# Fitting a minibinder to a VRR-NUC domain

The starting design is an 87-residue helical minibinder against a VRR-NUC domain-containing protein from Holdemania massiliensis.

Target sequence: MSLRNSKSYKTLEAELEKRLVDKVTNLGGLAWKFTSQGTVGVPDRIILFCGKIFFVEMKAPGKDLREIQQWRKHQLEREGFTVLRLRTKEEVDEFVDHLVHAEIQSQRESERRIAEIFGTKREGDQNAI

Starting binder: GEEEERRRRRERLEELRRRLLEIIRENPGERLINNEEFMALAQQALDILMALEFGPEEAARIIARMPRETYRRLAIAVVLAVFGFPQ

This is the structural model for those sequences.
């Protein structure tokens, strides 16, 4: 992709971020950008969808904050959170598709469990009992 | 007013930040979700951060829609992400 008018390079991250926020919001999720005082190295967005929490970093230009960003990512991963770096429209779309598929799989698991508990009918993809 | 209330929230947030960091340093081998003092303070910090970010009424609506355990996990996540623990 070729960017024209030099300010467009500085706004590429903003365009990707807007795409992410719009798509997550359209699904009924939340995409938060915390603007806390004086804190550096904060991930770009915290995504909440169907009880799941994701941290998303758009490609950032700053260099002097890389060590704190890496440390923060490590701490979040230690606590079981997923930290993603999204760099292209395709990666944004793939992440959003993952959210949708994860919701669908959760619904299917719930339906399967109900059938197991009551023992009357099994429902699945194309699987008959 | 509102500006005084925001100032008090920021002051409380800094107090919470200091104590939260202290707990982390004092308990390096423990998962944060298992430390009840940490969790209580982290949720207070998240309440304040939510109110500062969205305003108290919208923050309350968001929190009310959220399962309790998701909010507890979010408190850990936001504290770690926002407070910039030391190097």
């Amino acid at each position: 992709m070729s960017l024209r008018n030099s300010k467009s390079y500085k706004t590429l991250e903003a365009e990707l971020e807007k795409r992410l926020v719009d798509k997550v919001t359209n699904l009924g999720g939340l995409a938060w950008k915390f603007t806390s005082q004086g804190t550096v190295g904060v991930p770009d967005r915290i995504i909440l969808f169907c009880g799941k929490i994701f941290f998303v970093e758009m490609k950032a230009p700053g260099k002097d904050l890389r060590e704190i960003q890496q440390w923060r990512k490590h701490q979040l991963e230690r606590e079981g959170f997923t930290v993603l770096r999204l760099r292209t429209k395709e990666e944004v779309d793939e992440f959003v598709d993952h959210l949708v598929h994860a919701e669908i799989q959760s619904q299917r698991e719930s339906e399967r469990r109900i059938a197991e508990i009551f023992g009357t009918k099994r429902e699945g993809d194309q699987n008959a009992i | 007013g509102e500006e005084e209330e925001r100032r008090r929230r920021r002051e409380r947030l800094e107090e919470l930040r200091r104590r939260l960091l202290e707990i982390i340093r004092e308990n390096p081998g423990e998962r944060l979700i298992n430390n009840e003092e940490f969790m209580a303070l982290a949720q207070q910090a998240l309440d304040i951060l939510m109110a500062l970010e969205f305003g108290p009424e919208e923050a309350a609506r968001i929190i009310a829609r959220m399962p309790r355990e998701t909010y507890r996990r979010l408190a850990i996540a936001v504290v770690l992400a926002v407070f910039g623990f030391p190097q």

The binder's helix 2 lies against the target's Trp32 and Phe34. Its helix 4 covers a hydrophobic patch including Leu48, Ile53, Phe55 and Phe81, and its tail reaches the target's Ile68 and Trp71.

All structures and effects here are computed, not measured, with each effect coming from a comparison of predicted interfaces. Every variant is built on and judged against the baseline, the best design so far. Changes always refer to binder residues.

## Around the target's Trp32, Phe34 and Trp71

What is your verdict on glutamate in place of Ile62, in helix 3: a help, a hindrance or neither?

Prediction: A help. Ile62 rests on the target's Leu30, whereas glutamate lies against Trp32, and the binder's Met50, Glu53 and Phe54 gain contact with the target's Phe34. The benefit may come from helix 2 seating better. Glu62 joins the baseline.

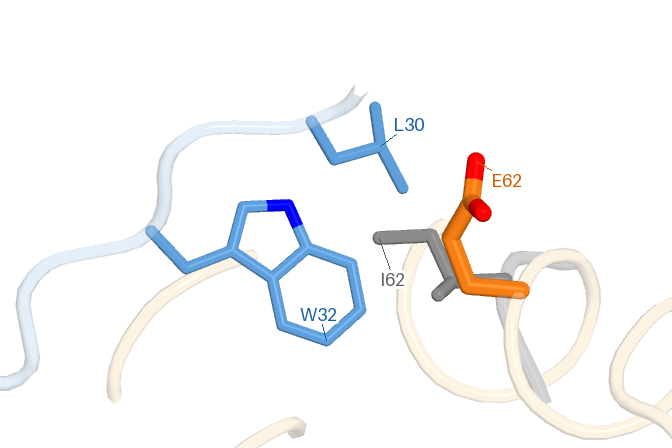
Glutamate in place of Ile62 beside Leu30 and Trp32, with the old side chain gray, the new one orange and target residues blue. Each close-up shows one of several predicted models, with close polar atoms joined by dashes; a bond that most other predictions lack is treated as absent in the text.

How would tryptophan in place of Leu49, in helix 2, with leucine in place of Phe85, in the tail, affect the interaction?

Prediction: They would weaken it. The new side chains keep their respective target partners, Phe34 and Trp71, but the binder's Met50, Glu53 and Phe54 all lose Phe34. The bulky tryptophan may crowd its neighbors off that ring, though the pair alone cannot assign blame.

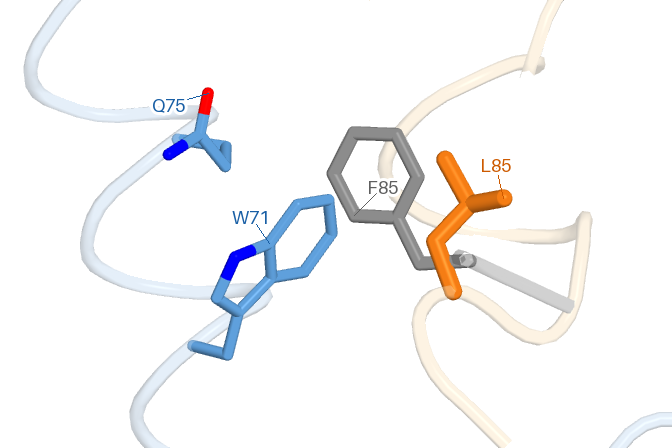
Leucine in place of Phe85, with the target's Trp71 and Gln75.

Does leucine in place of Phe85, by itself, make a better or a worse binder?

Prediction: Neither; it stays comparable. Leucine only grazes the target's Ile68 and Trp71, so phenylalanine's packing on Trp71 seems dispensable. This points to Trp49 as the likelier cause of the previous loss. The baseline keeps Phe85.

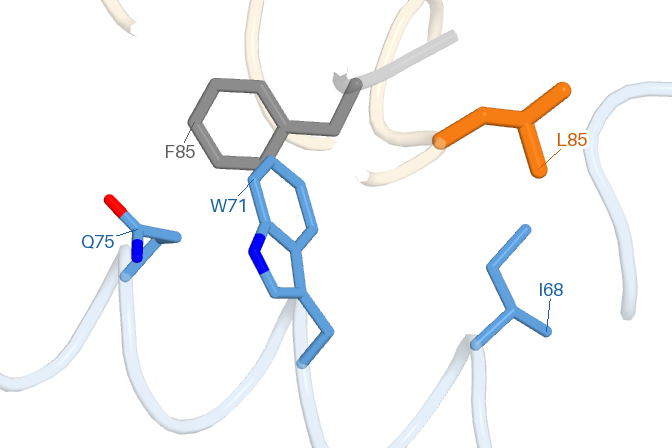
Leucine in place of Phe85, near the target's Ile68, Trp71 and Gln75.

Suppose arginine were put in place of Glu62. What would happen to binding?

Prediction: It would probably weaken. Arginine gives up the target's Trp32 and just brushes Leu30. Other binder residues pick up those two, but positions 50, 53 and 54 again lose Phe34. The longer, positively charged side chain seems to unsettle helix 2, and Glu62 stays.

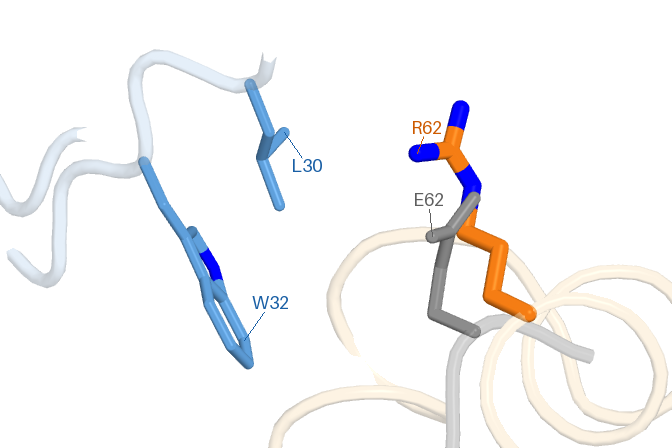
Arginine in place of Glu62, with the target's Leu30 and Trp32.

## The binder's loops and helix 2

What would you expect from glutamine in place of Gly29, in the loop after helix 1?

Prediction: Roughly unchanged binding. Glycine's backbone hydrogen bond to the target's Arg78 disappears, and glutamine finds no lasting partner. That bond apparently contributes little. The change is not kept.

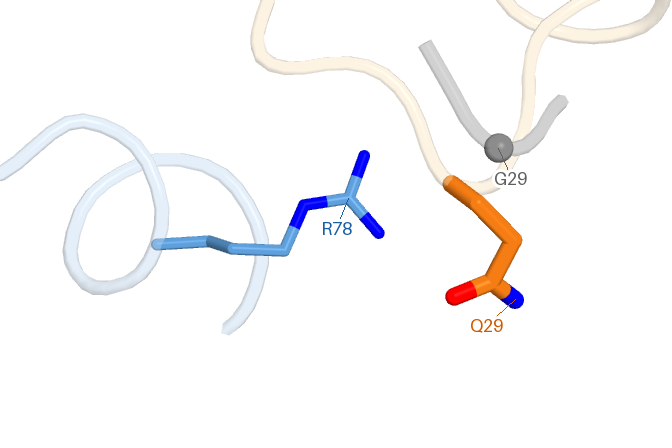
Glutamine in place of Gly29, with the target's Arg78.

Would a variant with leucine in place of Glu53, in helix 2, bind more weakly or more strongly than the baseline?

Prediction: Far more weakly, most likely. Glutamate lies against the target's Phe34 and Thr35 and hydrogen-bonds to the Thr35 backbone. Leucine's side chain cannot make that bond, which may explain the loss, but the variant has no reliable pose to inspect. Glu53 stays.

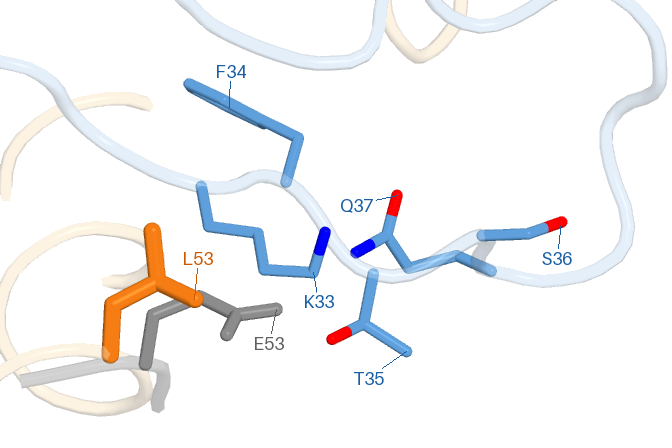
Leucine in place of Glu53, with the target's loop from Lys33 to Gln37.

Is alanine in place of the loop residue Leu32 a help, a hindrance or neither?

Prediction: A hindrance. Leucine packs against the target's Glu79 and makes a backbone hydrogen bond to it, while alanine hardly reaches it. The binder's Phe85 also leaves the target's Trp71. A methyl group is probably too small to brace this loop, and Leu32 stays.

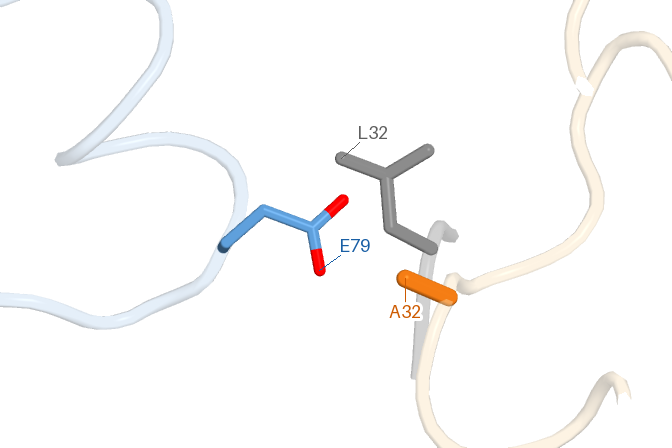
Alanine in place of Leu32, beside the target's Glu79.

How would isoleucine in place of Met50, in helix 2, with glutamate in place of Phe85, affect the interaction?

Prediction: They would strengthen it. Isoleucine covers the target's Trp32 and Phe34 as methionine does, and glutamate only skims Trp71. The tail gains contacts, with Gly84 making a backbone hydrogen bond to the target's Arg72 and Pro86 settling on Ile68, although the binder's Ala81 loses the target's Pro43. Neither change can be credited alone, and both enter the baseline.

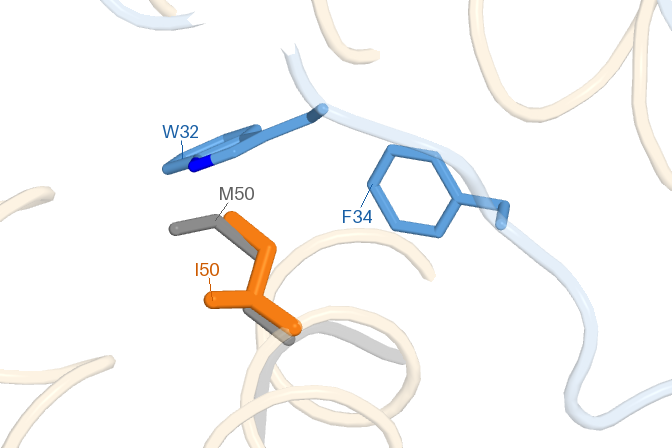
Isoleucine in place of Met50 at the target's Trp32 and Phe34, with the old binder laid onto the new pose.

Does methionine in place of Glu85 make a better or a worse binder?

Prediction: A far worse one. Methionine trades a glancing contact with the target's Trp71 for one with Ile68, and the binder's Pro86 loses both. Glutamate may favor a tail arrangement that leaves it in water and seats the proline, so its value could be indirect. Glu85 stays.

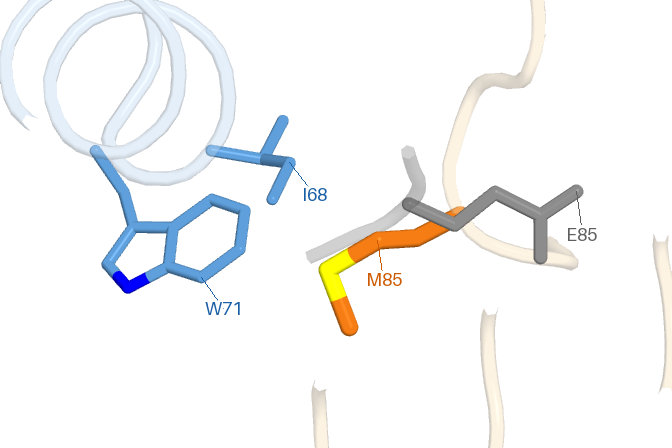
Methionine in place of Glu85, with the target's Ile68 and Trp71.

Suppose the binder had valine in place of Leu32 and leucine in place of Gln43, in helix 2. What would happen to binding?

Prediction: It would probably weaken. Valine keeps both the packing and the backbone hydrogen bond with the target's Glu79, and neither residue at position 43 has a steady target contact. The contacts do not explain the loss, and both changes are dropped.

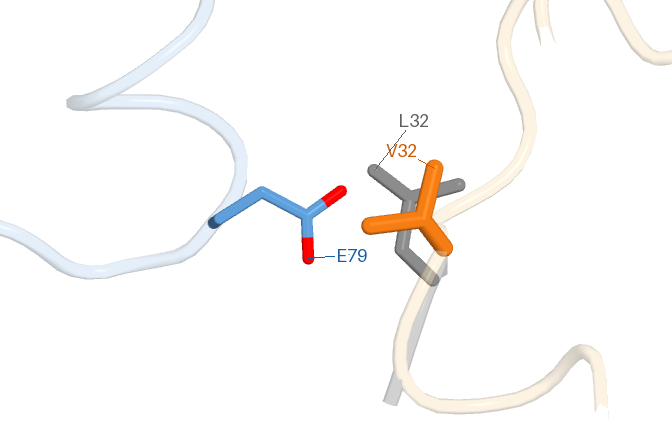
Valine in place of Leu32, beside the target's Glu79.

What would you expect from tyrosine in place of Arg10, in helix 1, with arginine in place of Glu53?

Prediction: Much weaker binding. Position 10 loses only a faint touch on the target's Ser36 and Gln37. Glu53, however, hydrogen-bonds to the backbones and side chains of Thr35 and Ser36 in this baseline, and arginine keeps none of those bonds. The pose shifts, pulling the binder's Leu49 and Ile50 off Phe34. Arg53 is the likelier cause, though it is not tested alone. Neither change is kept.

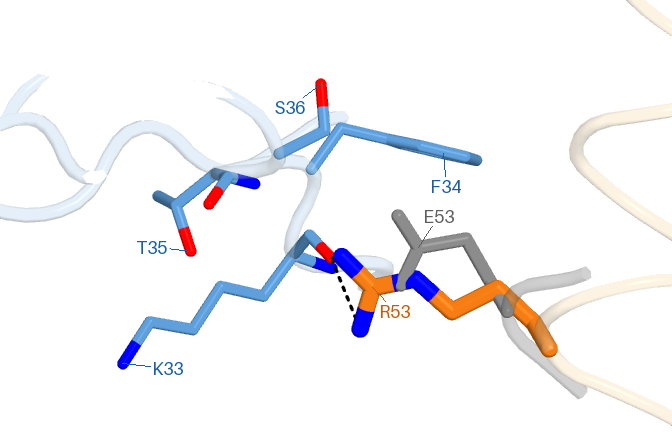
Arginine in place of Glu53, with the target's Lys33, Phe34, Thr35 and Ser36.

Would a variant with glutamine in place of Glu53 bind more weakly or more strongly than the baseline?

Prediction: Far more weakly, most likely. A hydrogen bond to the target's Lys33 backbone replaces the whole network with Thr35 and Ser36. The binder's Leu49 also loses the target's Gln37, and Thr70 loses Gly51. Glutamine is nearly glutamate's shape, so this loop appears to need the charged carboxylate, whose two oxygens both accept hydrogen bonds. Glu53 stays.

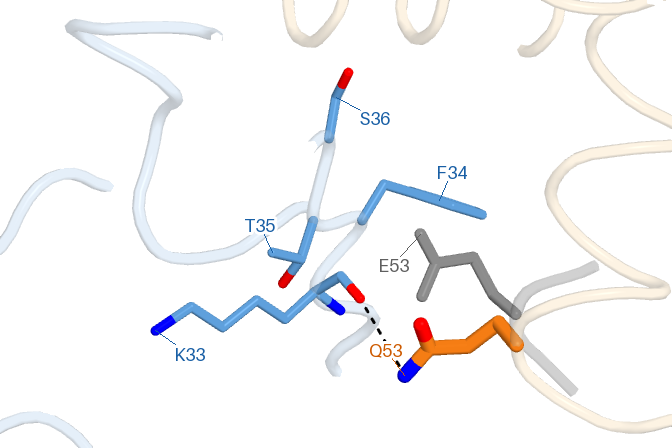
Glutamine in place of Glu53, with the target's Lys33, Phe34, Thr35 and Ser36.

## The tail, the aromatic patch and helix 4

What is your verdict on leucine in place of Gly84, in the tail: a help, a hindrance or neither?

Prediction: A help. The backbone hydrogen bond to the target's Arg72 survives, and leucine adds packing on Trp71 and Gln75 where glycine has no side chain to offer. That extra buried surface probably outweighs the loss of Glu53's bond to the target's Thr35 side chain. Leu84 joins the baseline.

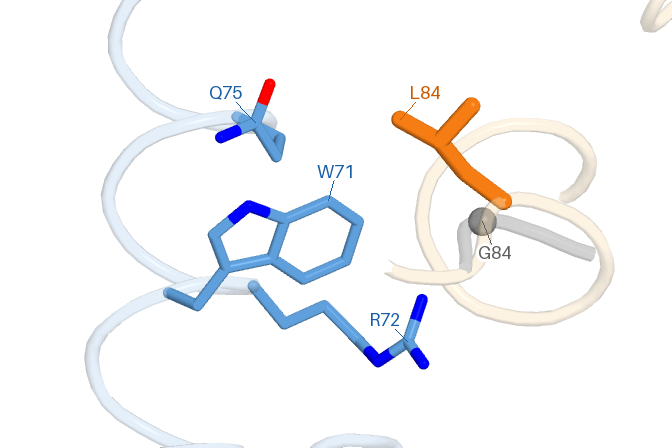
Leucine in place of Gly84, with the target's Trp71, Arg72 and Gln75.

How would leucine in place of Ile50 affect the interaction?

Prediction: It likely wouldn't change it. Both side chains cover the target's Trp32 and Phe34, suggesting that either hydrophobic shape fits. Elsewhere the binder gains a contact with Gln37 and gives up contacts with Leu30 and Trp32. The baseline keeps Ile50.

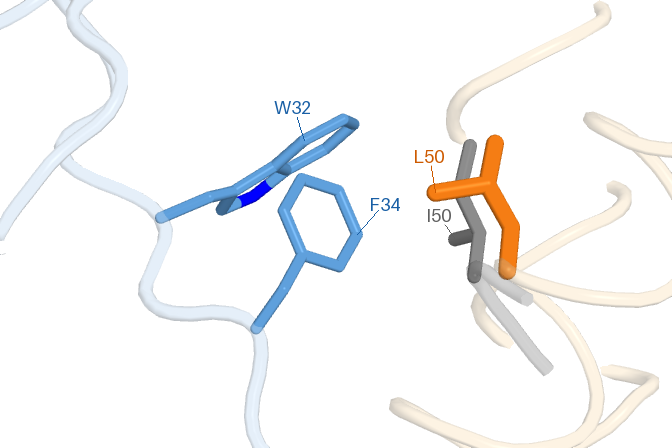
Leucine in place of Ile50, against the target's Trp32 and Phe34.

Does valine in place of Leu80, in helix 4, make a better or a worse binder?

Prediction: Neither; it stays comparable. Valine keeps the backbone hydrogen bond to the target's Arg72 and the packing on Leu76, and exchanges Glu79 for Gln75. The binder's Val82 loses the target's Phe34 at no evident cost. A smaller hydrophobic residue seems adequate here, but Leu80 stays.

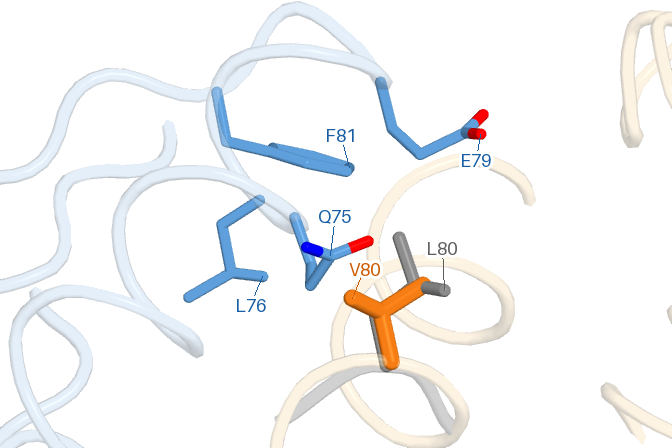
Valine in place of Leu80, with the target's Gln75, Leu76, Glu79 and Phe81.

Suppose asparagine were put in place of Thr70, in helix 4. What would happen to binding?

Prediction: It would probably weaken sharply. Threonine hydrogen-bonds to the target's Gly51 backbone while packing on Gly51 and Ile53. Asparagine lacks that compact pairing of hydroxyl and methyl, a plausible but uncertain explanation, since no trustworthy pose emerges. Thr70 stays.

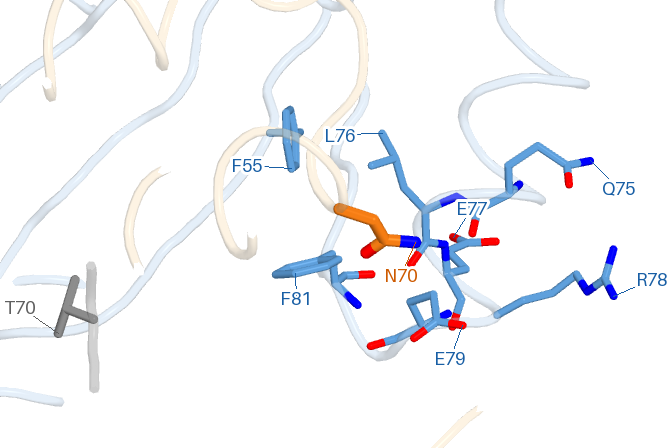
Asparagine in place of Thr70, with the variant laid onto the earlier design's pose and the target's Phe55 and Phe81 among the residues drawn.

## The whole interface

The best design carries Ile50, Glu62, Leu84 and Glu85. It is predicted to bind far better than the start, with a confidently modelled interface.

Final binder: GEEEERRRRRERLEELRRRLLEIIRENPGERLINNEEFMALAQQALDILIALEFGPEEAAREIARMPRETYRRLAIAVVLAVFLEPQ

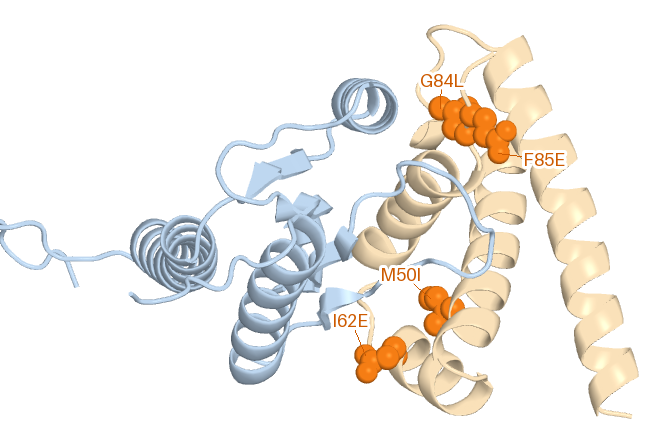
The final complex, with the target pale blue, the binder pale orange and the side chains that differ from the start as orange spheres.

The predictions favor hydrophobic cover for the target's Trp32 and Phe34, supplied by the binder's Leu49, Phe54 and isoleucine or leucine at 50. Leu74 and Ala77 sit on the neighboring hydrophobic patch, though neither is varied here, and position 80 accepts leucine or valine. Leu32 suits the target's Glu79, while Leu84 and Pro86 cover its Trp71.

Among polar residues, the predictions favor Glu53 for the target's Thr35 and Ser36, Thr70 for its Gly51 backbone, and glutamate at 62 and 85. They argue against giving up the carboxylate at 53, and against alanine at 32, arginine at 62, asparagine at 70, methionine at 85 and, less certainly, tryptophan at 49.